# Designing an antibody Fv against a Hymenobacter HicA toxin

A glutamine just past the end of a helix marks the middle of this site, with hydrophobic helical residues to one side and acidic loops nearby. The target is a type II toxin-antitoxin system HicA family toxin from Hymenobacter. All structures and outcomes here are computed, and none has been measured in an assay.

Target: MSQRQKFLAQLLAARNASTLSFLTLCSLLRAMGFAERVRGSHHIYTKEGVEEIINLQPAPGGTVKPYQAKQVREILIRYQLTDHGQDDPES

Starting Fv: VH: EVQLVESGGGLVQPGGSLRLSCAASGFTLGLNMIHWVRQAPGKGLEWVASIFAIVDSTSYADSVKGRFTISADTSKNTAYLQMNSLRAEDTAVYYCARIRILSFRYWGQGTLVTVSS VL: DIQMTQSPSSLSASVGDRVTITCRASQSISSLLAWYQQKPGKAPKLLIYSASYLQSGVPSRFSGSRSGTDFTLTISSLQPEDFATYYCQQFYSSTATFGQGTKVEIK

Modelled complex:
Amino acid sequence: MSQRQKFLAQLLAARNASTLSFLTLCSLLRAMGFAERVRGSHHIYTKEGVEEIINLQPAPGGTVKPYQAKQVREILIRYQLTDHGQDDPES
Amino acid sequence: EVQLVESGGGLVQPGGSLRLSCAASGFTLGLNMIHWVRQAPGKGLEWVASIFAIVDSTSYADSVKGRFTISADTSKNTAYLQMNSLRAEDTAVYYCARIRILSFRYWGQGTLVTVSS
Amino acid sequence: DIQMTQSPSSLSASVGDRVTITCRASQSISSLLAWYQQKPGKAPKLLIYSASYLQSGVPSRFSGSRSGTDFTLTISSLQPEDFATYYCQQFYSSTATFGQGTKVEIK
Repeated sequence: MSQRQKFLAQLLAARNASTLSFLTLCSLLRAMGFAERVRGSHHIYTKEGVEEIINLQPAPGGTVKPYQAKQVREILIRYQLTDHGQDDPES
Repeated sequence: EVQLVESGGGLVQPGGSLRLSCAASGFTLGLNMIHWVRQAPGKGLEWVASIFAIVDSTSYADSVKGRFTISADTSKNTAYLQMNSLRAEDTAVYYCARIRILSFRYWGQGTLVTVSS
Repeated sequence: DIQMTQSPSSLSASVGDRVTITCRASQSISSLLAWYQQKPGKAPKLLIYSASYLQSGVPSRFSGSRSGTDFTLTISSLQPEDFATYYCQQFYSSTATFGQGTKVEIK
């Protein structure tokens, strides 16, 4: 598994996300095709076909806030966005 | 390239058993929800079962609960459908499919199961 | 389970016709509906996801829309390759369900 796939597996399997890197999660969401908009400390993510908007802020130490990691996990599971965005090759 | 290849279909008598395989390539099966969808001859599509191995989750249609078991071997990147107590109404082409954004984006070619005396 | 009632069951049309197919959900499913095309002997092909988003590689003559629990697939100008069976599908709940299908035939 790639480092990105290992991070995704950790996110999907994790019951507590207090050790997850904020910047790595942001990179994962971009790789999954989420559009990023940065407003102050807020990183806002949207994607066609996904009704929810993901709004992240780093916790102290550059980690993901546990509440936000849980929200991201639930959205990725619900929409089955459970690998990075390499699975849409039609262009 | 994402591919799903079903195998194991054939002719079986009512009350018999069959095991279908879905070999995945181009993605990590254990990180994705894998589904079986069937289609009886001349009929519509029917969702049958799903597995999401990383979160240890399975689901079944009511029509197959207690008779069918979905499983995965992540080391072989393969999903399975164990079909027991087969009935004539289980006769169908069985597709393995992968969902993306709540839609079946990737499908295998299908494998035919015929339940007949 | 969420039932998907699709209409019509079949239709006959000519090349160039505007074709509409509807699907009604038995309860709210938000916009979480997909449309598929299937030709004989082939696996289904995804056309539309999330009610209105065109899957990459699908011709722009296909479109989808939602009004409450009513969903519509429209083919603006029917082409010879569009004669097929069409299905709607939801996965709002923990189980996926399909409409019964609409066969589009040459007149």

H: and L: mark the binder's heavy and light chains, each numbered sequentially, and unprefixed residues belong to the target. Each variant is compared with the parent, meaning the best design so far.

## Variant 1

H:Leu31Phe + H:Met33Lys + H:Thr58Ile decreases predicted affinity. H:Phe31 keeps the leucine's contacts with Gln5, Ala9 and Thr82 and adds Leu8. H:Lys33 still lies against Gln80, now with a backbone hydrogen bond, and position 58 stays off the target. Elsewhere, the hydrogen bonds from H:Asn32 to Thr82 and from L:Tyr92 to Arg78 disappear, which may outweigh the gains.

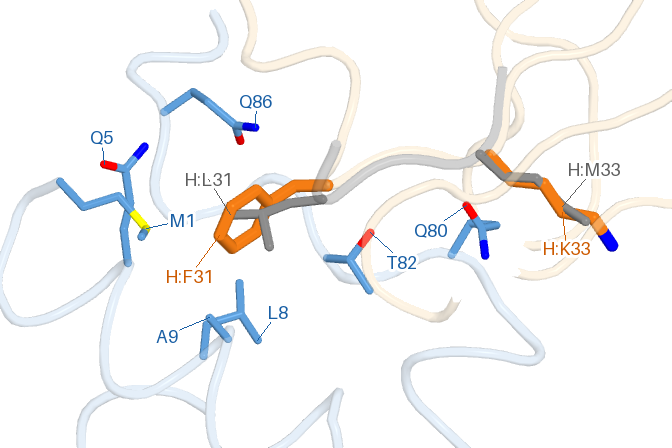
H:Leu31Phe and H:Met33Lys near Gln5, Leu8, Ala9 and Gln80, with old side chains gray, new ones orange and target residues blue. Only one of the repeated predictions is pictured each time, with dashes for its possible hydrogen bonds; the description keeps to bonds found in a majority of the models.

## Variant 2

H:Leu31Phe + H:Phe52Leu + H:Leu102Ile is predicted to destabilize the complex. H:Phe31 gains Met1, Leu8 and Asp83, but the smaller H:Leu52 gives up Ile77 and H:Ile102 gives up Arg78. The pose shifts, and H:Ile101 loses its backbone hydrogen bond with Tyr79. Weaker anchoring along this stretch is a plausible cause.

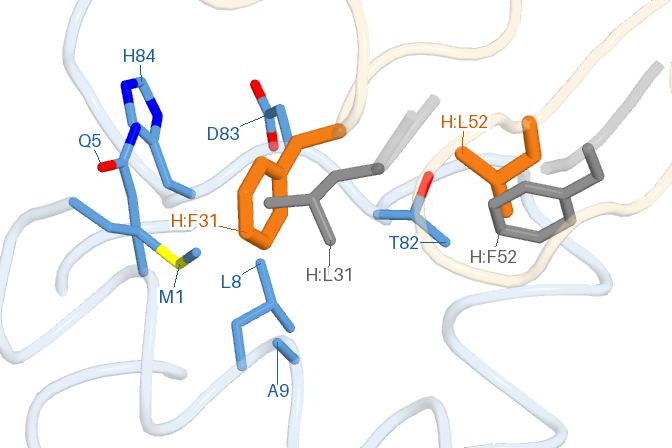
H:Leu31Phe and H:Phe52Leu with Met1, Gln5, Leu8, Ala9 and Thr82.

## Variant 3

With H:Ile101Tyr + H:Leu102Trp + L:Tyr53Phe, predicted affinity falls sharply, and the model cannot place the binder reliably. In the parent, these two CDR-H3 residues fit against Gly49, Arg78, Tyr79 and Leu81, while L:Tyr53 covers Glu48 and Gly49. Large rings may crowd a loop that runs close enough to bond with the target's backbone.

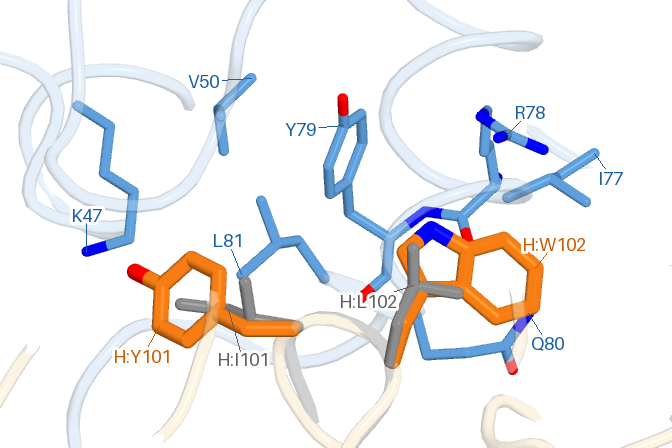
H:Ile101Tyr and H:Leu102Trp, laid onto the parent's pose, beside Arg78, Tyr79 and Leu81.

## Variant 4

H:Gly26Leu + H:Asn32Asp + H:Arg100Gly lowers predicted affinity. H:Leu26 only grazes Gln86, and H:Asp32 keeps the hydrogen bond to Thr82. Glycine removes a positive charge from beside Lys47, but also the arginine's packing on Leu81 and salt bridge with Asp87. The binder shifts and H:Ile101 loses its hold on Gly49, Tyr79 and Leu81, perhaps because glycine loosens the loop.

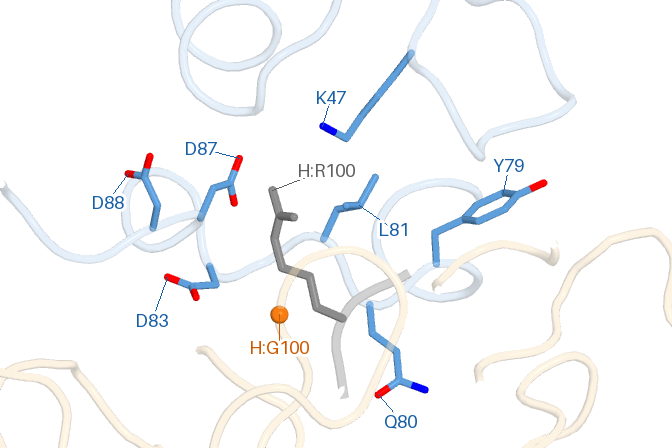
H:Arg100Gly among Lys47, Leu81, Asp83 and Asp87.

## Variant 5

H:Ile54Trp + H:Arg98Tyr + L:Tyr49Phe is predicted to destabilize the complex severely, leaving no dependable pose. The parent's H:Ile54 rests on Leu12, where tryptophan may be too bulky. Tyrosine cannot replace the salt bridges from H:Arg98 to Asp83 and Asp87, and L:Tyr49, which lies against Gly49, loses its hydroxyl. Any of these could contribute.

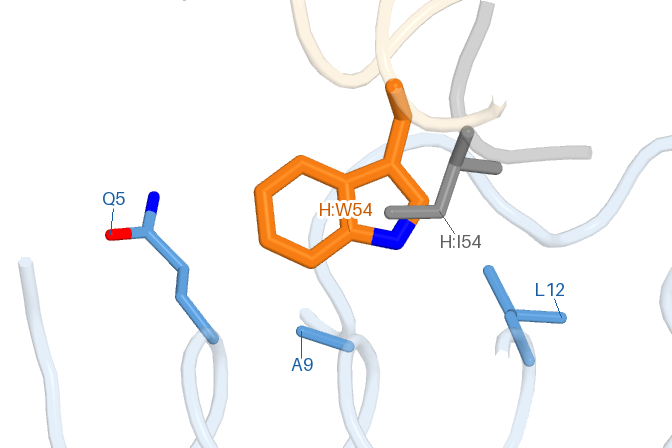
H:Ile54Trp next to Gln5, Ala9 and Leu12.

## Variant 6

H:Arg105Tyr + L:Ser30Tyr brings a large decrease in predicted affinity. The parent uses H:Arg105 for a salt bridge with Glu90 and L:Ser30 for a hydrogen bond to Glu51. The variant has no trustworthy pose, so it is only an inference that neutral rings suit these acidic partners poorly.

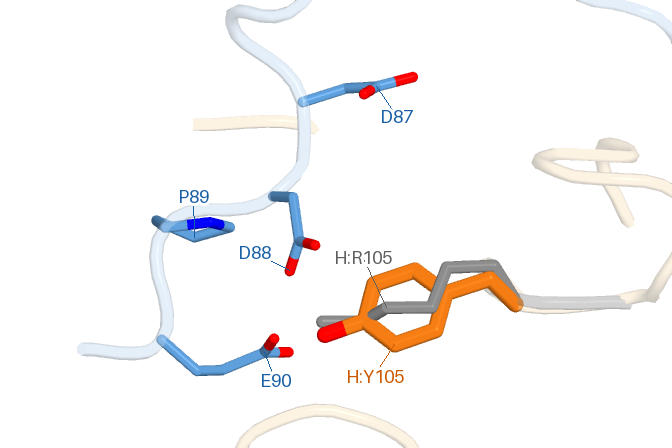
H:Arg105Tyr, laid onto the parent's pose, near Asp87, Asp88, Pro89 and Glu90.

## Variant 7

H:Phe52Trp + H:Arg100Asn increases predicted affinity, and this variant becomes the parent. The larger ring of H:Trp52 keeps Ile77 and Thr82 while reaching Leu12 and Gln80. H:Asn100 trades the Asp87 salt bridge and Leu81 packing for a hydrogen bond to His84, and no longer puts a positive charge by Lys47. H:Leu102 also gains a backbone hydrogen bond with Tyr79.

Unlike glycine in variant 4, asparagine removes the charge while keeping a side chain that can bond. That and the wider hydrophobic contact could both help, but their shares cannot be separated.

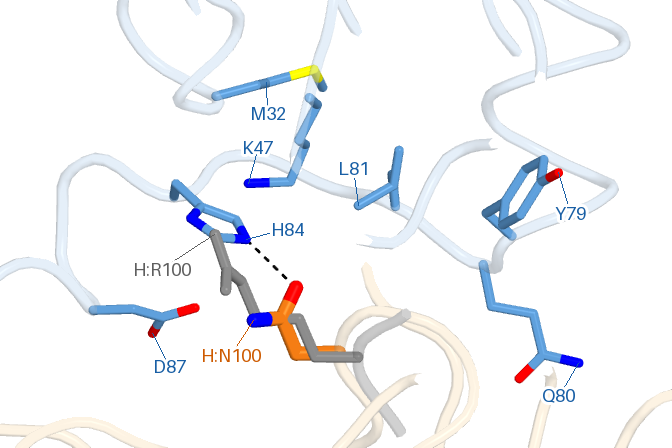
H:Arg100Asn with Lys47, Leu81, His84 and Asp87.

## Variant 8

Predicted affinity drops steeply for H:Trp52Pro + L:Tyr49Leu, and no reliable pose emerges. Proline cannot span Leu12, Ile77, Gln80 and Thr82 as tryptophan does, and it may distort CDR-H2. L:Tyr49 only brushes Glu48 in this parent, making the heavy-chain swap the more obvious suspect without proving it responsible.

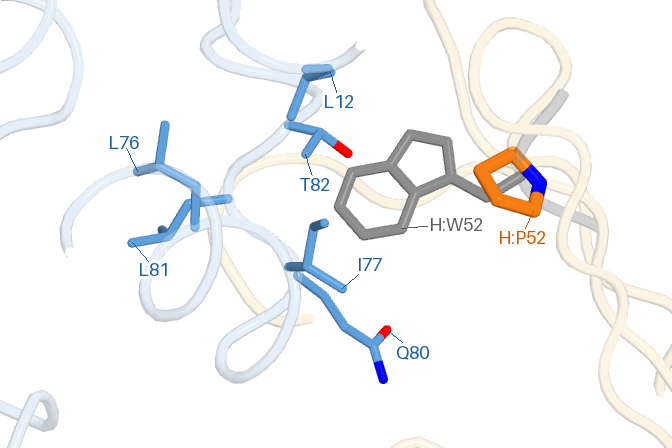
H:Trp52Pro facing Leu12, Ile77, Gln80 and Thr82.

## Variant 9

H:Gly26Ala + H:Arg98Pro + H:Leu102Ile is predicted to destabilize the complex greatly. Position 26 remains out of contact, while H:Pro98 forfeits the salt bridge with Asp87. H:Ile102 loses the backbone bond with Tyr79 and the packing on Tyr79 and Gln80, merely skimming Met32 and Lys47. Proline and a beta-branched residue both restrict the backbone, so CDR-H3 may no longer take the shape it needs.

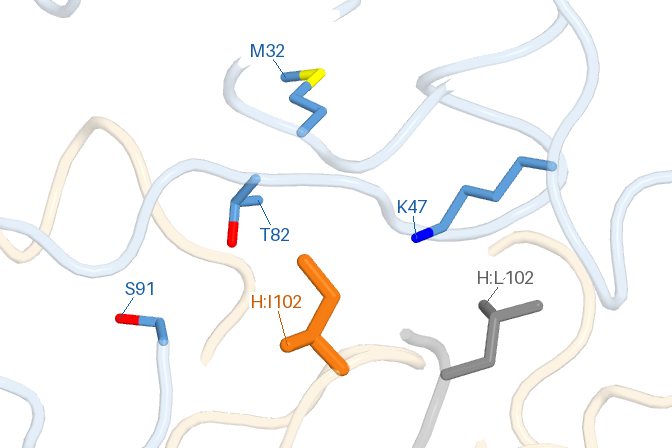
H:Leu102Ile, with the old binder laid onto the new pose, near Met32, Lys47 and Thr82.

## Variant 10

L:Ser50Thr + L:Phe91Leu + L:Tyr92Asn decreases predicted affinity by a wide margin. L:Thr50 sits more firmly on Gly49 than serine does, but L:Leu91 hardly reaches Gln80, and L:Asn92 loses the backbone hydrogen bond to Arg78. The CDR-L3 rings may help seat the light chain against this part of the target.

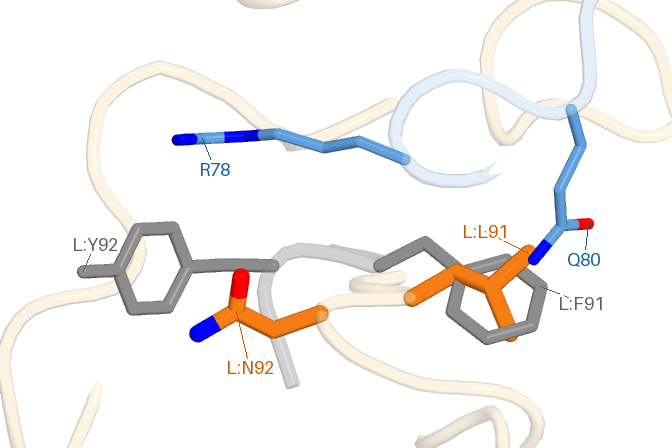
L:Phe91Leu and L:Tyr92Asn beside Arg78 and Gln80.

## Variant 11

H:Gly30Tyr + H:Met33Ser + L:Ser31Asn is predicted to stabilize the complex, and all three swaps carry forward. Methionine only packs against Gln80, whereas H:Ser33 both packs and forms a hydrogen bond. A small hydroxyl seems a better partner for this glutamine than methionine or the long, charged lysine of variant 1. The other two positions make no lasting contact before or after, though indirect effects remain possible.

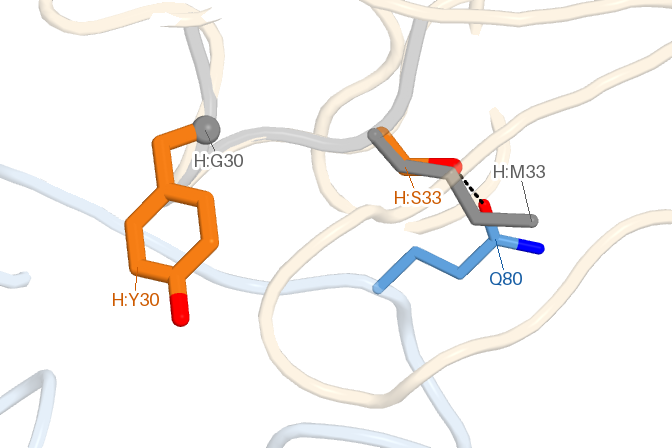
H:Met33Ser and H:Gly30Tyr, shown with Gln80.

## Variant 12

Predicted affinity increases with H:Ile54Val + H:Ile101Val + H:Tyr106Asn, which becomes the new parent. H:Val54 keeps Ala9 and Leu12 but releases Ala13. H:Val101 retains Gly49 and the backbone bond with Tyr79 and adds Leu81, while position 106 loses a faint contact with Gln86.

New hydrogen bonds join H:Asn32 to Asp83, H:Arg98 to Thr82 and H:Asn100 to the Thr82 backbone, although H:Trp52 lets go of Thr82. Smaller side chains may allow the loops to settle closer, consistent with the losses seen with large rings at positions 54 and 101.

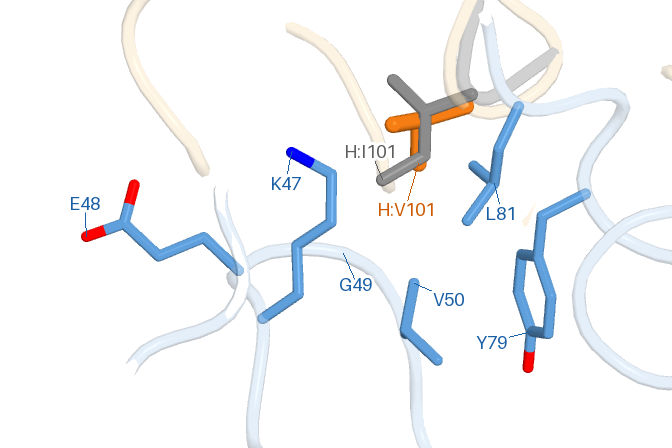
H:Ile101Val among Gly49, Tyr79 and Leu81.

## Variant 13

H:Gly26Tyr + H:Thr28Ile + H:Leu102Phe reduces predicted affinity. H:Tyr26 makes no stable contact, and H:Ile28 keeps Met1 but lacks the hydroxyl to bond with Gln5. H:Phe102 holds Tyr79 yet loses Gln80. Although H:Val101 gains a backbone bond with Gln80, H:Ser33 stops packing on it and H:His35 loses its hydrogen bond to it, suggesting a poorer fit around the glutamine.

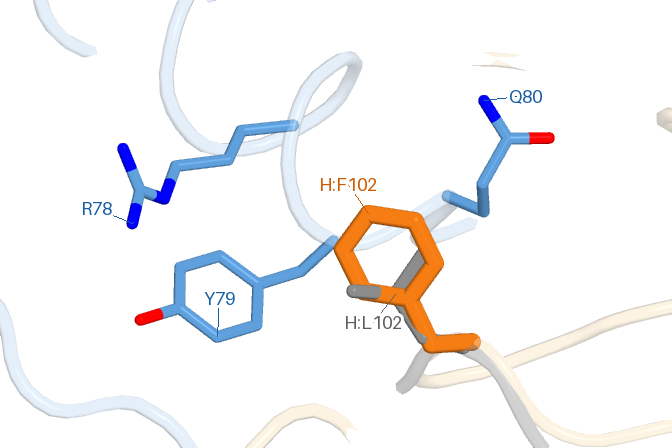
H:Leu102Phe beside Arg78, Tyr79 and Gln80.

## Variant 14

H:Phe27Tyr + H:Leu31Tyr + L:Tyr49Trp is predicted to destabilize the complex. H:Tyr27 loses a glancing contact with His84, and H:Tyr31 covers the same Met1, Gln5 and Ala9 as leucine. L:Trp49 reaches Pro89 but gives up the hydrogen bond to Glu48. Bonds from H:Thr28 to Gln5 and H:Asn32 to Asp83 also go, and new contacts with His84 and Asp87 apparently do not compensate.

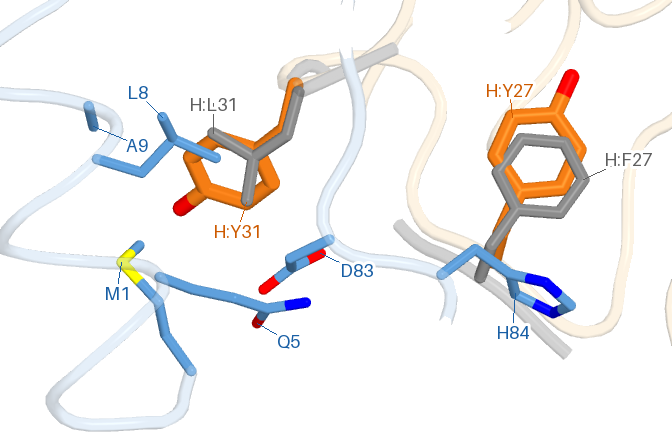
H:Leu31Tyr and H:Phe27Tyr near Met1, Gln5, Ala9 and His84.

## Variant 15

For H:His35Phe + L:Ser30Lys + L:Ser56Asn, predicted affinity decreases. L:Lys30 gains a salt bridge with Glu51, and L:Asn56 remains marginal near Asp88. Phenylalanine cannot make histidine's hydrogen bond to Gln80, and the H:Asn32 bond to Asp83 and H:Arg98 bond to Thr82 vanish too. A salt bridge at the rim seems insufficient to repay these central losses.

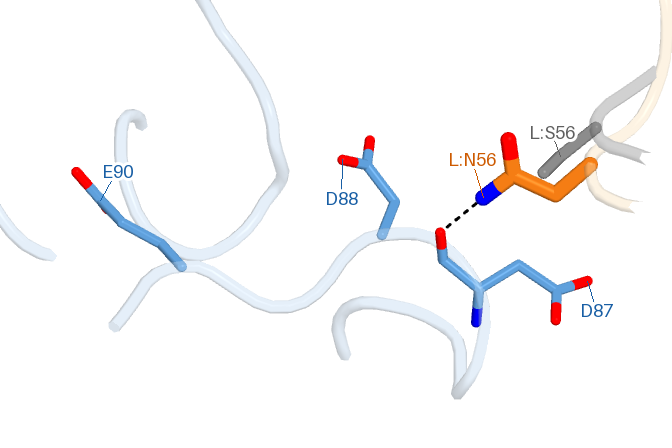
L:Ser56Asn near Asp87, Asp88 and Glu90.

## Variant 16

H:Leu31Phe + H:Leu102Tyr + H:Arg105Ser is predicted to destabilize the complex heavily, and the binder's position becomes uncertain. The swaps replace leucines fitted against Met1, Gln5 and Ala9 and against Tyr79 and Gln80, and remove the arginine now paired with Asp87. Variant 6 also loses this arginine and fares similarly, hinting that its charge matters.

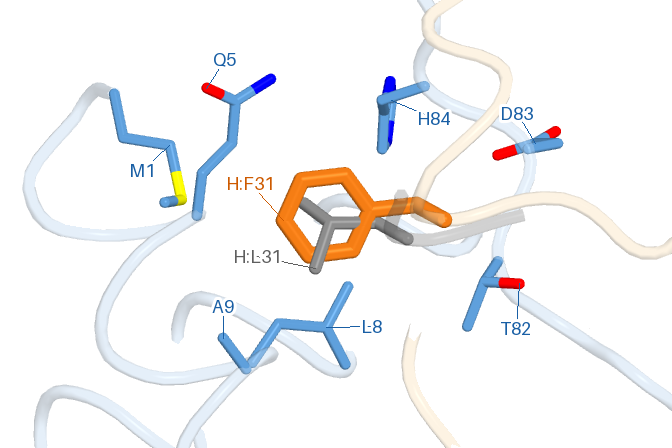
H:Leu31Phe with Met1, Gln5, Leu8 and Ala9.

## Variant 17

H:Gly26Lys + H:Leu31Glu + H:Arg98Tyr cuts predicted affinity drastically, with no credible pose to inspect. In the parent, H:Gly26 just grazes His84, H:Leu31 packs on Met1, Gln5 and Ala9, and H:Arg98 bonds to Thr82. Putting glutamate on a largely nonpolar patch, while removing a positive charge near the acidic tail, probably works against binding.

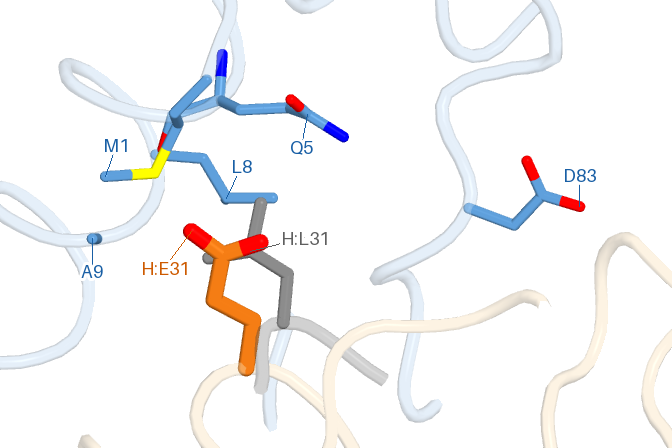
H:Leu31Glu facing Met1, Gln5, Ala9 and Asp83.

## Variant 18

L:Leu32Asp + L:Tyr49Leu produces a large fall in predicted affinity. L:Asp32 abandons the leucine's packing on Tyr79 and only brushes Arg78. L:Leu49 loses both the packing and the hydrogen bond with Glu48, and H:Asn100 loses its bond to the Thr82 backbone. The light chain appears to need a nonpolar face for Tyr79 and a donor for Glu48.

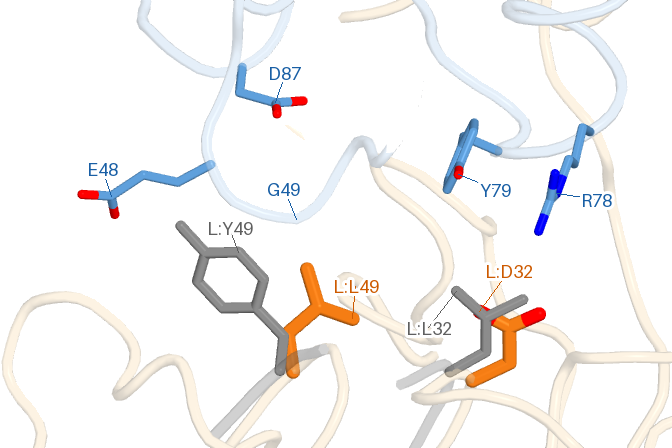
L:Leu32Asp and L:Tyr49Leu near Glu48, Gly49, Arg78 and Tyr79.

## The resulting design

Variant 12 is the best overall, with much higher predicted affinity than the start and a confidently modelled interface. It carries H:Gly30Tyr + H:Met33Ser + H:Phe52Trp + H:Ile54Val + H:Arg100Asn + H:Ile101Val + H:Tyr106Asn + L:Ser31Asn.

Final Fv: VH: EVQLVESGGGLVQPGGSLRLSCAASGFTLYLNSIHWVRQAPGKGLEWVASIWAVVDSTSYADSVKGRFTISADTSKNTAYLQMNSLRAEDTAVYYCARINVLSFRNWGQGTLVTVSS VL: DIQMTQSPSSLSASVGDRVTITCRASQSISNLLAWYQQKPGKAPKLLIYSASYLQSGVPSRFSGSRSGTDFTLTISSLQPEDFATYYCQQFYSSTATFGQGTKVEIK

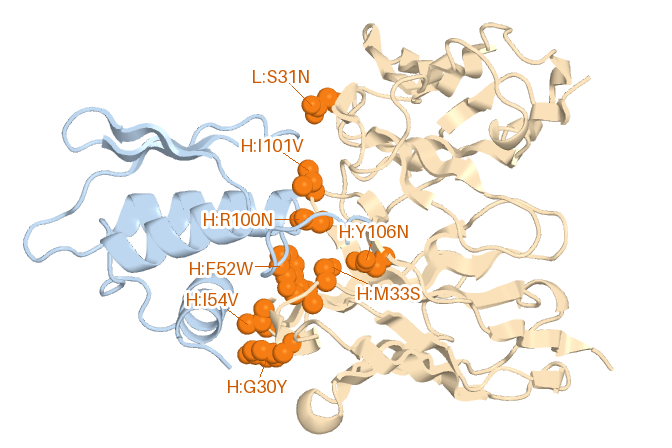
The whole final complex, with the target pale blue, the binder pale orange and side chains that differ from the start as orange spheres.

## What this target wants from a binder

No swap is tested alone, so these preferences are inferred from combinations. The predictions favor surrounding Gln80 with compact hydrogen-bonding partners, H:Ser33 and H:His35, backed by packing from H:Trp52, H:Ile99, H:Leu102 and L:Phe91. The broad ring of H:Trp52 also covers Leu12 and Ile77, helped by small aliphatic residues at H:54 and H:55. Met1, Gln5 and Ala9 suit H:Leu31, with H:Thr28 supplying a hydroxyl for Gln5.

In CDR-H3, the models prefer modest aliphatic side chains, H:Val101 and H:Leu102, whose backbones bond with Tyr79. Thr82 takes hydrogen bonds from H:Asn32, H:Arg98 and the neutral H:Asn100, while H:Arg105 pairs with Asp87. On the light chain, L:Leu32 covers Tyr79, and L:Tyr49, L:Ser50 and L:Tyr53 hold Glu48 and Gly49.

The predictions disfavor aromatic rings at H:31, H:54, H:101 and H:102, isoleucine at H:102, proline at H:52 or H:98, and acids at H:31 or L:32. They also argue against replacing H:Arg98, H:Arg105 or L:Tyr49, and against gaining contacts at the rim at the expense of the bonds to Gln80 and Thr82.